The nanobody in this study covers a stretch of β-strands and adjoining loops on a lipocalin-like domain-containing protein from Lentzea, a surface that mixes nonpolar, polar and charged side chains. All structures and outcomes here are computed predictions, untested by experiment.

Target sequence: MEIAGQWRVRVGRPGGETESELDFAEDGTATLVKGGRGSGTWTATGAGTFSYRITEEMTDPAGTVEINQDAVLNGDAFVSSGITTVRLADGSTIREAHVRITALRRT

Starting nanobody: EVQLVESGGGLVQPGGSLTLSCAASGFTVGNMKVAWYRQAPGKKRELVAFISRLGILAYMDSVKGRFTISRDNAKNSVYLQMNSLRAEDTAVYYCAAQNGKKKYSSWGQGTLVTVSS

Predicted complex (target, then binder):
């Protein structure tokens, strides 16, 4: 039951396909590997469960997307859900939304 | 050469629909943040919607429920489906893409959407 490693992730929604890659390091750091800057942490929370948080920095608009997820590991896959918050640099918060993610282990 | 080109604008009546396209060439848009902006005459450019690098969708309140952003990686394109159009949606629409420090945009062209009875 190993959480650390590289994961191909997909945000589950109708009408679109987005594939990204997360790296969960053994020291508890999490990174969004493809397409620039996104970093955070992960923590085991029980037998076969963990949580993770990723903050994605943006320009145009300037701001952040913060993803907080509770995950259930099943072999070489996990599913997770949690609240995502989009904050703009002008101090506004656009949205908190419940987001589901599915993942497959890479390699 | 790197390009990001919008298309799909036109004249429609209130309540109508249009699909805008944002096609990328010279780079892959699939894992980039892509945002749609619009600028009405005499107004500042405003954010409409975006898809984050991880795939998180966000919409401004004025368009939520009427507009849908999507991505087609096989065509290296992002779309904005606009339904239930109103006169206030009249504007030139622009897309912009970014990953980290790299930015691509079409500021200066765009695609005109006119909603008029």
């Amino acid at each position: 039951m190993e959480i650390a490693g590289q994961w191909r992730v997909r945000v589950g929604r109708p009408g679109g396909e987005t594939e990204s890659e997360l790296d969960f390091a053994e020291d508890g750091t999490a990174t969004l590997v493809k397409g620039g800057r996104g970093s955070g942490t992960w923590t085991a929370t029980g037998a076969g469960t963990f949580s993770y948080r990723i903050t994605e920095e943006m320009t145009d608009p300037a701001g952040t997307v913060e993803i907080n997820q509770d995950a259930v590991l099943n072999g070489d896959a996990f599913v997770s859900s949690g609240i995502t918050t989009v904050r703009l640099a002008d101090g506004s918060t656009i949205r908190e939304a419940h987001v589901r993610i599915t993942a497959l282990r890479r390699t | 050469e790197v390009q990001l080109v919008e298309s799909g604008g036109g004249l429609v009546q209130p309540g109508g629909s249009l699909t805008l396209s944002c096609a990328a060439s010279g780079f892959t848009v699939g894992n980039m943040k892509v945002a749609w902006y619009r600028q009405a005459p005499g107004k500042k450019r405003e954010l409409v919607a975006f898809i984050s690098r991880l795939g998180i969708l966000a919409y401004m309140d004025s368009v939520k429920g009427r507009f849908t952003i999507s991505r087609d990686n096989a065509k290296n394109s992002v779309y904005l489906q606009m339904n239930s159009l109103r006169a206030e949606d009249t504007a030139v629409y622009y897309c912009a893409a970014q990953n980290g420090k790299k930015k691509y945009s079409s500021w200066g062209q765009g695609t005109l959407v006119t909603v008029s009875s």

Numbering runs sequentially along each chain, with no antibody scheme. Substitutions are always in the binder, and each variant is built on and compared with the incumbent, the best design so far.

## Variant 1

Is the variant with Arg53 to Val and Leu54 to Phe a stronger binder? Yes, it is predicted to be stronger, and becomes the incumbent. In CDR2, Leu54 rests against target Ile67, whereas Phe54 also reaches target Val9, Val11, Ser20, Leu22, Leu32 and Ile101. Filling this largely nonpolar pocket probably outweighs losing Arg53's hydrogen bonds to the target backbone at Lys34, Gly35 and Arg37, though neither substitution is tested alone.

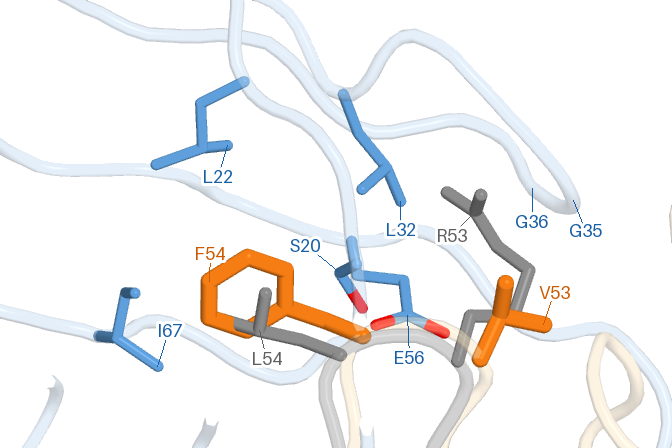
Leu54 to Phe and Arg53 to Val, old side chains gray and new orange, with target Leu22, Leu32, Glu56 and Ile67 in blue. Only one of the repeated predictions is pictured each time, with dashes for its possible hydrogen bonds; the text counts only contacts that most of the models share.

## Variant 2

How do Gly30 to Ser and Lys33 to Asn affect affinity? Predicted affinity falls sharply. In CDR1, Gly30 has no steady partner, but Lys33 lies against target Met58 and Pro61 and hydrogen-bonds to the backbone of Asp60. The variant cannot be placed reliably, perhaps because asparagine is too short to reach that loop.

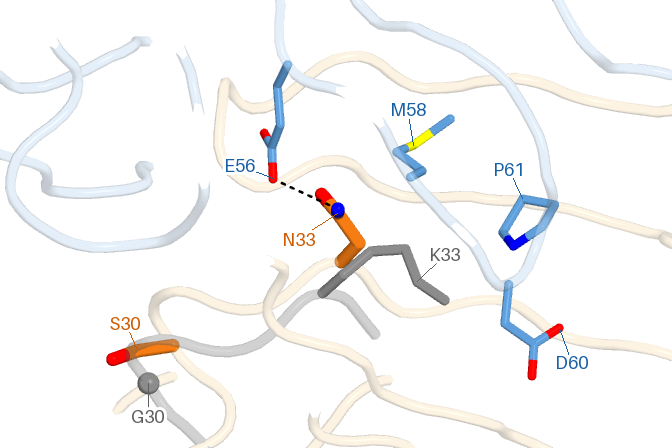
Lys33 to Asn and Gly30 to Ser, with target Met58, Asp60 and Pro61.

## Variant 3

What do Ser52 to Met, Phe54 to Ser, Ile56 to Ser and Gln98 to Tyr do to the complex's strength? They greatly weaken the modelled complex, leaving no dependable binding mode. Serine cannot fill Phe54's pocket, a likely cost. Also at stake are Ile56's nonpolar packing and the hydrogen bonds from Ser52 and Gln98 to target Glu56 and Thr59, respectively.

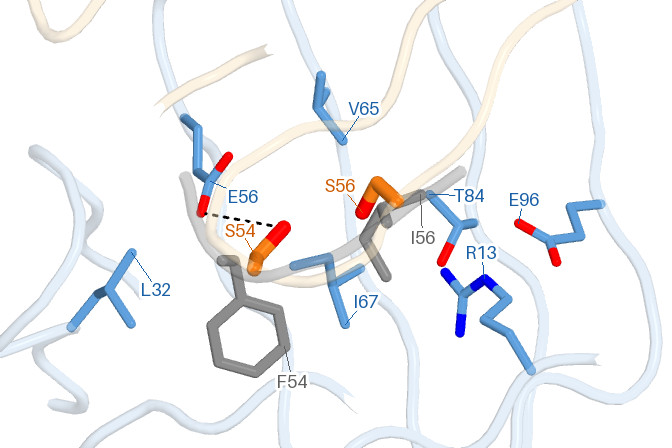
Phe54 to Ser and Ile56 to Ser, with target Leu32, Val65 and Ile67.

## Variant 4

Do Ala58 to Val, Gln98 to Val, Gly100 to Ser and Ser105 to Thr make a stronger binder? Yes, by prediction, and all four carry forward. Val58 in CDR2 settles against target Val86, which alanine only grazes. In CDR3, Val98 gives up glutamine's hydrogen bonds but stays against target Asp60, which Thr105 now touches and hydrogen-bonds. Ser100 only brushes target Arg37. The gain may come from either loop.

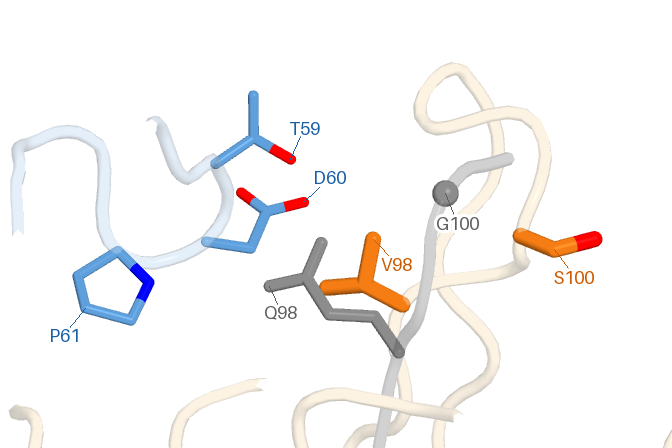
Gln98 to Val and Gly100 to Ser, with target Thr59, Asp60 and Pro61.

## Variant 5

What is the effect of Phe50 to Asp, Val53 to Glu and Leu57 to Phe on affinity? Computed affinity drops steeply, and no convincing complex forms. Phe50 covers target Met58 and Pro61, Val53 meets target Leu32 and Glu56, and Leu57 is marginal. Carboxylates probably suit these CDR2 sites poorly, being costly to bury and repelled by a neighbouring glutamate.

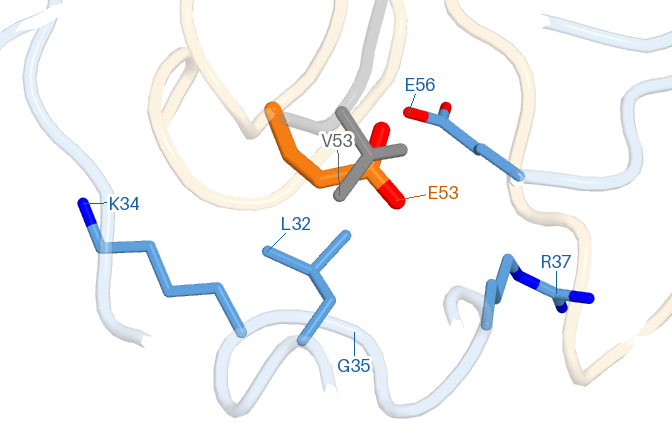
Val53 to Glu, laid onto the incumbent's pose, with target Leu32, Lys34 and Glu56.

## Variant 6

What do Gly55 to His and Tyr59 to Lys do to the complex? They weaken it greatly in the prediction. His55 meets target Val11 and Thr18 and bonds to Glu19's backbone, but the hydrogen bonds from Gly55 to target Thr18 and from Ser52 to target Glu56 disappear. Position 59 skims target Ile94 either way. Bulk beside Phe54 may distort CDR2.

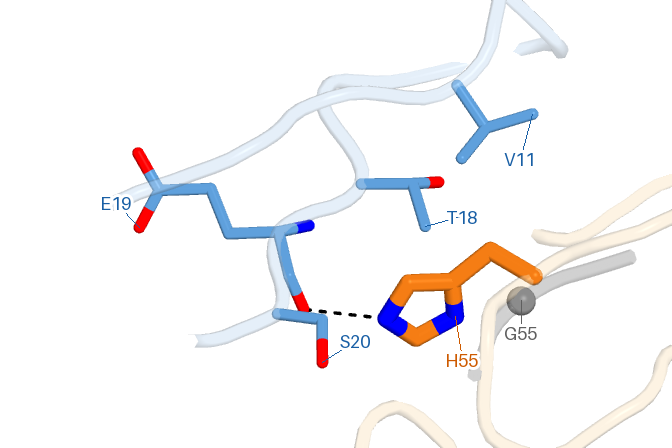
Gly55 to His, with target Val11, Thr18 and Glu19.

## Variant 7

Is binding stronger with Asn31 to Asp, Phe50 to Gly and Ser52 to Arg? No, it is predicted to be far weaker, with no reliable placement. Asn31 hardly engages the target, but glycine removes the ring covering target Met58 and Pro61. Arginine, despite its complementary charge, may be too large where Ser52 bonds to target Glu56.

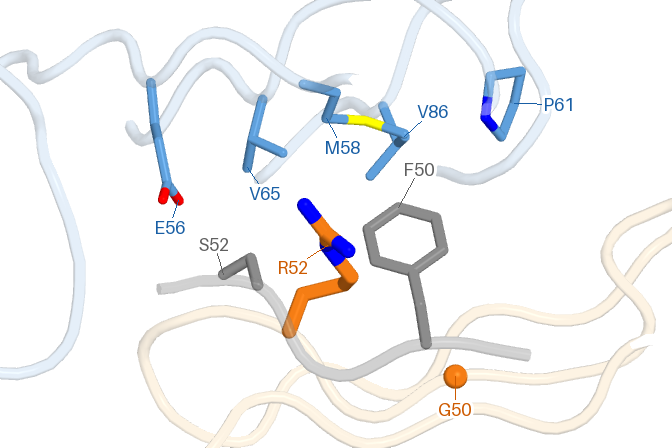
Ser52 to Arg and Phe50 to Gly, with target Glu56, Met58 and Pro61.

## Variant 8

How does affinity respond to Lys33 to Asn, Phe54 to Gly, Ile56 to Gly and Lys102 to Thr? Modelled affinity plunges, and the binding geometry becomes uncertain. Lys102 has no lasting contact, but the variant removes Lys33's reach to the target loop, Phe54's ring, and the side chain touching target Val65, Ile67 and Val99. The emptied pocket is a plausible cause, though not an isolated one.

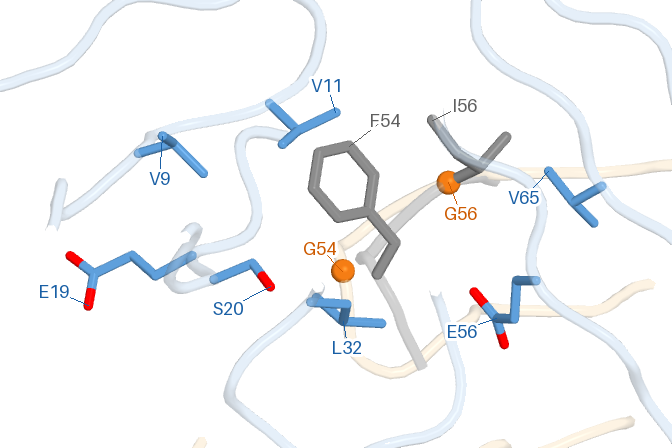
Phe54 to Gly and Ile56 to Gly, laid onto the incumbent's pose, with target Val9, Val11, Leu32 and Val65.

## Variant 9

What do Ser52 to Ala, Gly55 to Pro, Ile56 to Val and Val98 to Trp do to the complex? They are predicted to weaken it severely. The binder shifts: Pro55 meets target Val11 and Arg13, Val56 target Thr84, and Trp98 target Asp60 and Pro61. Ala52 loses the bond to target Glu56, which now pairs with binder Lys33. That salt bridge apparently cannot offset the losses, including Lys33's backbone bonds to target Thr59, Asp60 and Pro61.

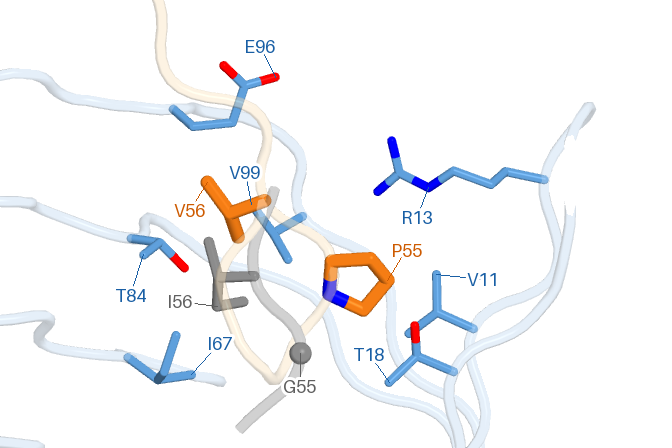
Ile56 to Val and Gly55 to Pro, with target Val11, Arg13 and Thr84.

## Variant 10

Do Phe54 to Trp, Gly55 to Gln and Ile56 to Phe give a stronger binder? No, a far weaker one is predicted, without a trustworthy complex. All three enlarge the tip of CDR2, where Phe54 already occupies the pocket and Ile56 adjoins target Val65, Ile67 and Val99. Crowding is the likely problem.

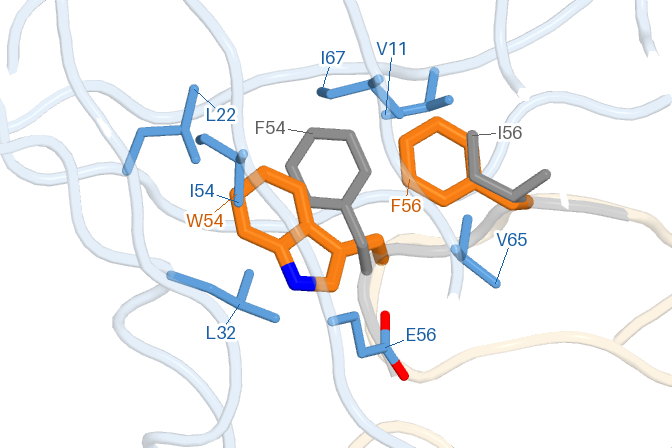
Phe54 to Trp and Ile56 to Phe, laid onto the incumbent's pose, with target Leu22, Leu32, Val65 and Ile67.

## Variant 11

How do Gly30 to Ala, Ser52 to Gly, Phe54 to Tyr and Lys101 to Gly affect affinity? Expected affinity decreases greatly, and no clear binding mode emerges. Gly30 and Lys101 lack steady partners. Tyrosine may push a hydroxyl into the nonpolar pocket, while Gly52 lacks the hydroxyl that bonds to target Glu56.

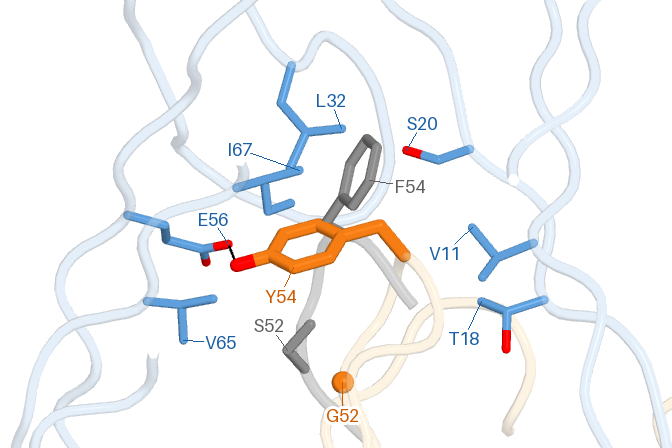
Phe54 to Tyr and Ser52 to Gly, with target Val11, Leu32, Glu56 and Ile67.

## Variant 12

What do Lys33 to Asn and Phe54 to Ser do to the complex's strength? They sharply reduce its computed strength. Asn33 still touches target Met58 but loses the loop's backbone bonds, and Ser54 trades the pocket for a hydrogen bond to target Glu56. The binder moves, bringing its framework Tyr37 to target Asp90 and Ser92. These polar contacts seem poor replacements for the two anchors.

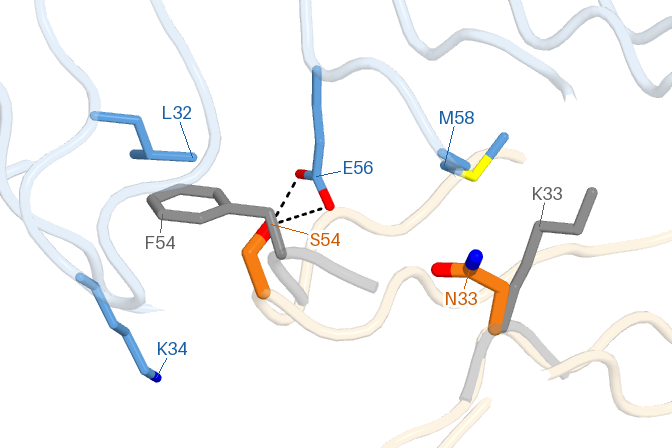
Phe54 to Ser and Lys33 to Asn, the old binder laid onto the new pose, with target Leu32, Glu56 and Met58.

## Variant 13

Is the variant with Val58 to Ile and Tyr59 to Phe a stronger binder? No, it is predicted to be weaker. Ile58 keeps target Val86 and adds Ile94, while Phe59 remains peripheral. Binder Met60 loses target Leu88, and nearby packing rearranges. These mixed changes do not clearly explain the decline.

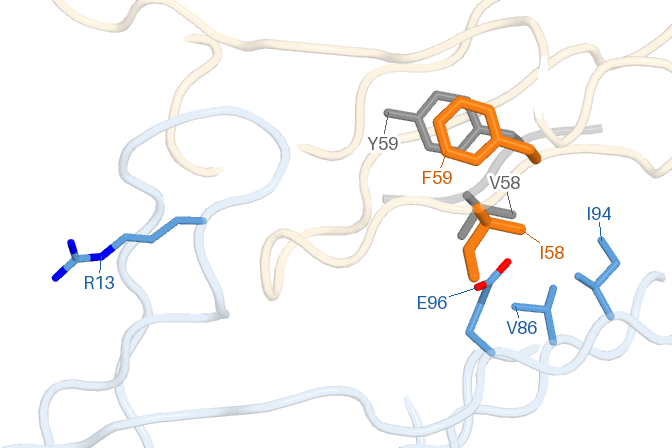
Val58 to Ile and Tyr59 to Phe, with target Val86, Ile94 and Glu96.

## Variant 14

What effect do Ser52 to Pro, Ile56 to Gly and Lys101 to Arg have on affinity? Predicted affinity increases greatly, making this the incumbent. The binder shifts, and Pro52 bonds through its backbone to target Arg13, replacing serine's bond to target Glu56. Gly56 surrenders most of isoleucine's packing. Arg101, unlike the unengaged lysine, lies along target Val33, Gly36 and Arg37 and bonds to Leu32's backbone.

Binder Phe50 also gains target Val86 and Leu88, and binder Gly30 pairs backbones with target Glu19. Rigid proline and flexible glycine may together reseat CDR2 while arginine secures CDR3, but their shares cannot be separated.

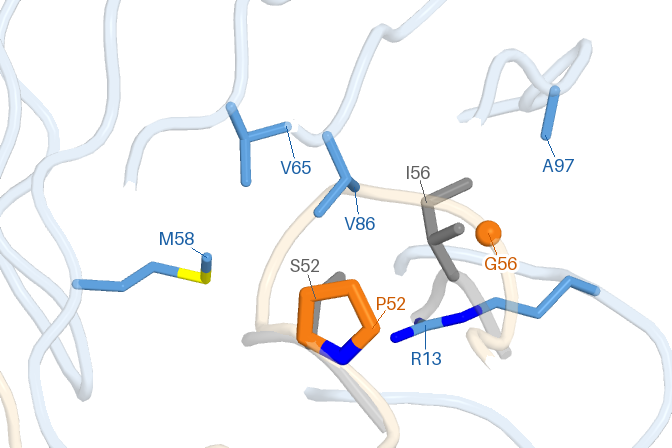
Ile56 to Gly and Ser52 to Pro, the old binder laid onto the new pose, with target Arg13, Val65 and Val86.

## Variant 15

What do Gly30 to Ser, Pro52 to Ile, Ser100 to Gly and Arg101 to Ser do to the complex? They leave the modelled complex much weaker. Positions 30 and 52 retain their backbone bonds, and Ile52 adds target Val65. However, Gly100 loses serine's hold on target Met58 and Thr59, and Ser101 merely grazes target Arg37. A loosened CDR3 is plausibly responsible, although losing proline's rigidity may contribute.

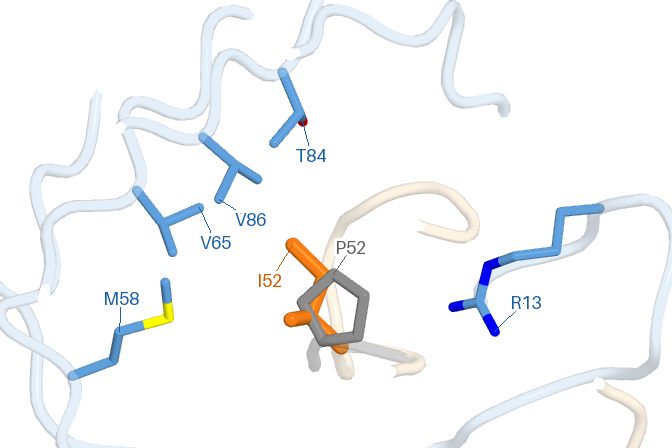
Pro52 to Ile, with target Arg13, Met58 and Val65.

## Variant 16

Is binding stronger with Met32 to Phe, Leu57 to Thr and Ser100 to Arg? No, it is computed to be far weaker. Positions 32 and 57 scarcely meet the target. Arg100 leaves target Met58 and Thr59 for a salt bridge with Glu56, while binder Lys33 and Phe54 lose hydrogen bonds to target Pro61 and Glu56, respectively. Arginine may unsettle its neighbours, or Phe32 may disturb CDR1.

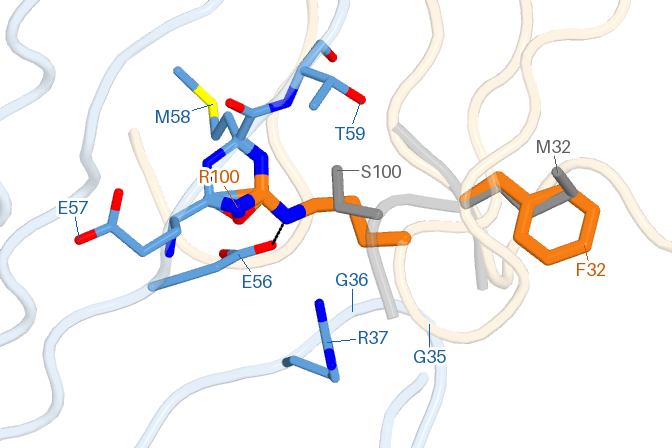
Ser100 to Arg and Met32 to Phe, with target Gly36, Glu56, Met58 and Thr59.

## Variant 17

How do Gly30 to Ser, Asn31 to Ser and Asn99 to Asp affect affinity? Predicted affinity increases, and all three are kept. Ser30 adds a side-chain hydrogen bond to target Glu19, and Ser31 bonds to that residue's backbone while staying against target Lys34. Asp99 closes onto target Gly35. Small hydroxyl groups appear to suit this polar strand, suggesting that Ser30's earlier setbacks owe more to accompanying substitutions.

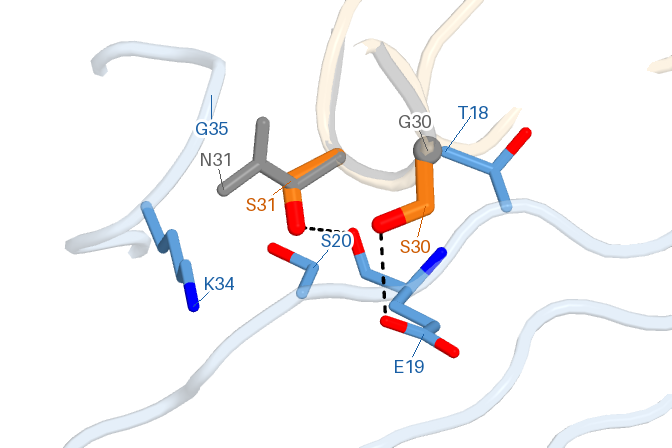
Asn31 to Ser and Gly30 to Ser, with target Thr18, Glu19 and Lys34.

## Variant 18

What do Val53 to Ile, Asp99 to Asn, Ser100 to Arg and Lys103 to His do to the complex? They are predicted to weaken it. Ile53 gains target Gly35 as Asn99 withdraws from it. His103 replaces a like-charge encounter with target Arg37 by a hydrogen bond, but Arg100 brings positive charge back beside that arginine and loses target Met58, which may outweigh the gains.

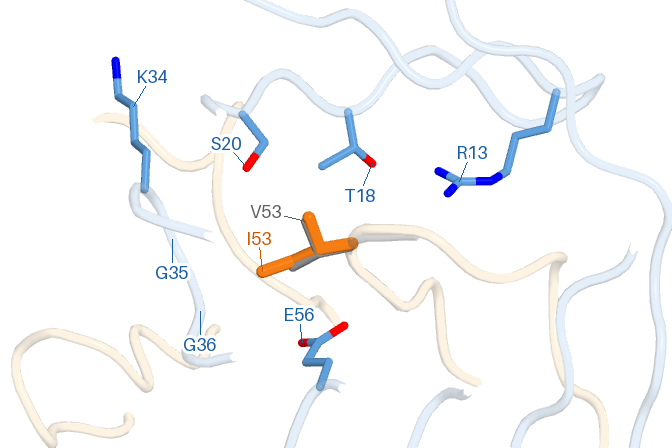
Val53 to Ile, with target Arg13, Thr18 and Gly35.

## What the predictions favor

The best design overall is variant 17, predicted to bind far better than the start. It accumulates the substitutions of variants 1, 4, 14 and 17.

Final sequence: EVQLVESGGGLVQPGGSLTLSCAASGFTVSSMKVAWYRQAPGKKRELVAFIPVFGGLVYMDSVKGRFTISRDNAKNSVYLQMNSLRAEDTAVYYCAAVDSRKKYTSWGQGTLVTVSS

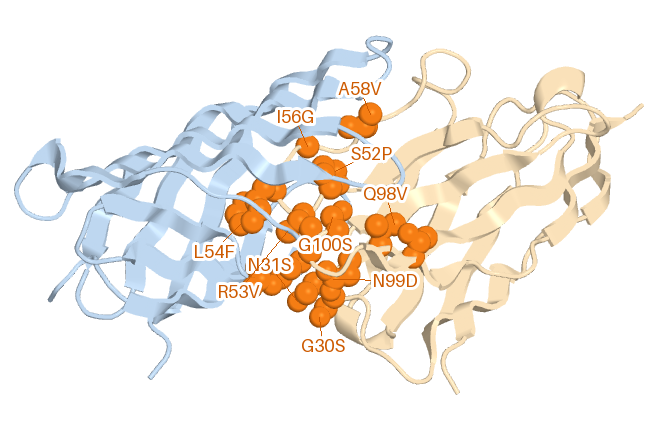
The final complex, target pale blue and binder pale orange, with side chains that differ from the start as orange spheres.

Because substitutions come in groups, preferences at single positions are inferences. The predictions favor a nonpolar CDR2 core: Phe54 in the pocket around target Leu22, Leu32 and Ile67, Phe50 across target Met58, Pro61, Val86 and Leu88, and Val58 against target Val86. Compact Pro52, Val53, Gly55 and Gly56 surround Phe54, in a loop whose backbone bonds to target Arg13.

Around that core, they favor polar side chains of suitable reach: serines at 30 and 31 for target Glu19, long Lys33 and small Ser100 and Thr105 for the target loop from Thr59 to Pro61, and Arg101 along target Val33, Gly36 and Arg37.

They disfavor designs that shrink, enlarge or add polarity to Phe54, replace Gly55, strip the ring from Phe50, put acids at 50 and 53, shorten Lys33, or place arginine at 100. A new salt bridge or hydrogen bond appears to be a poor trade when it costs the pocket or the grip on the target's loops.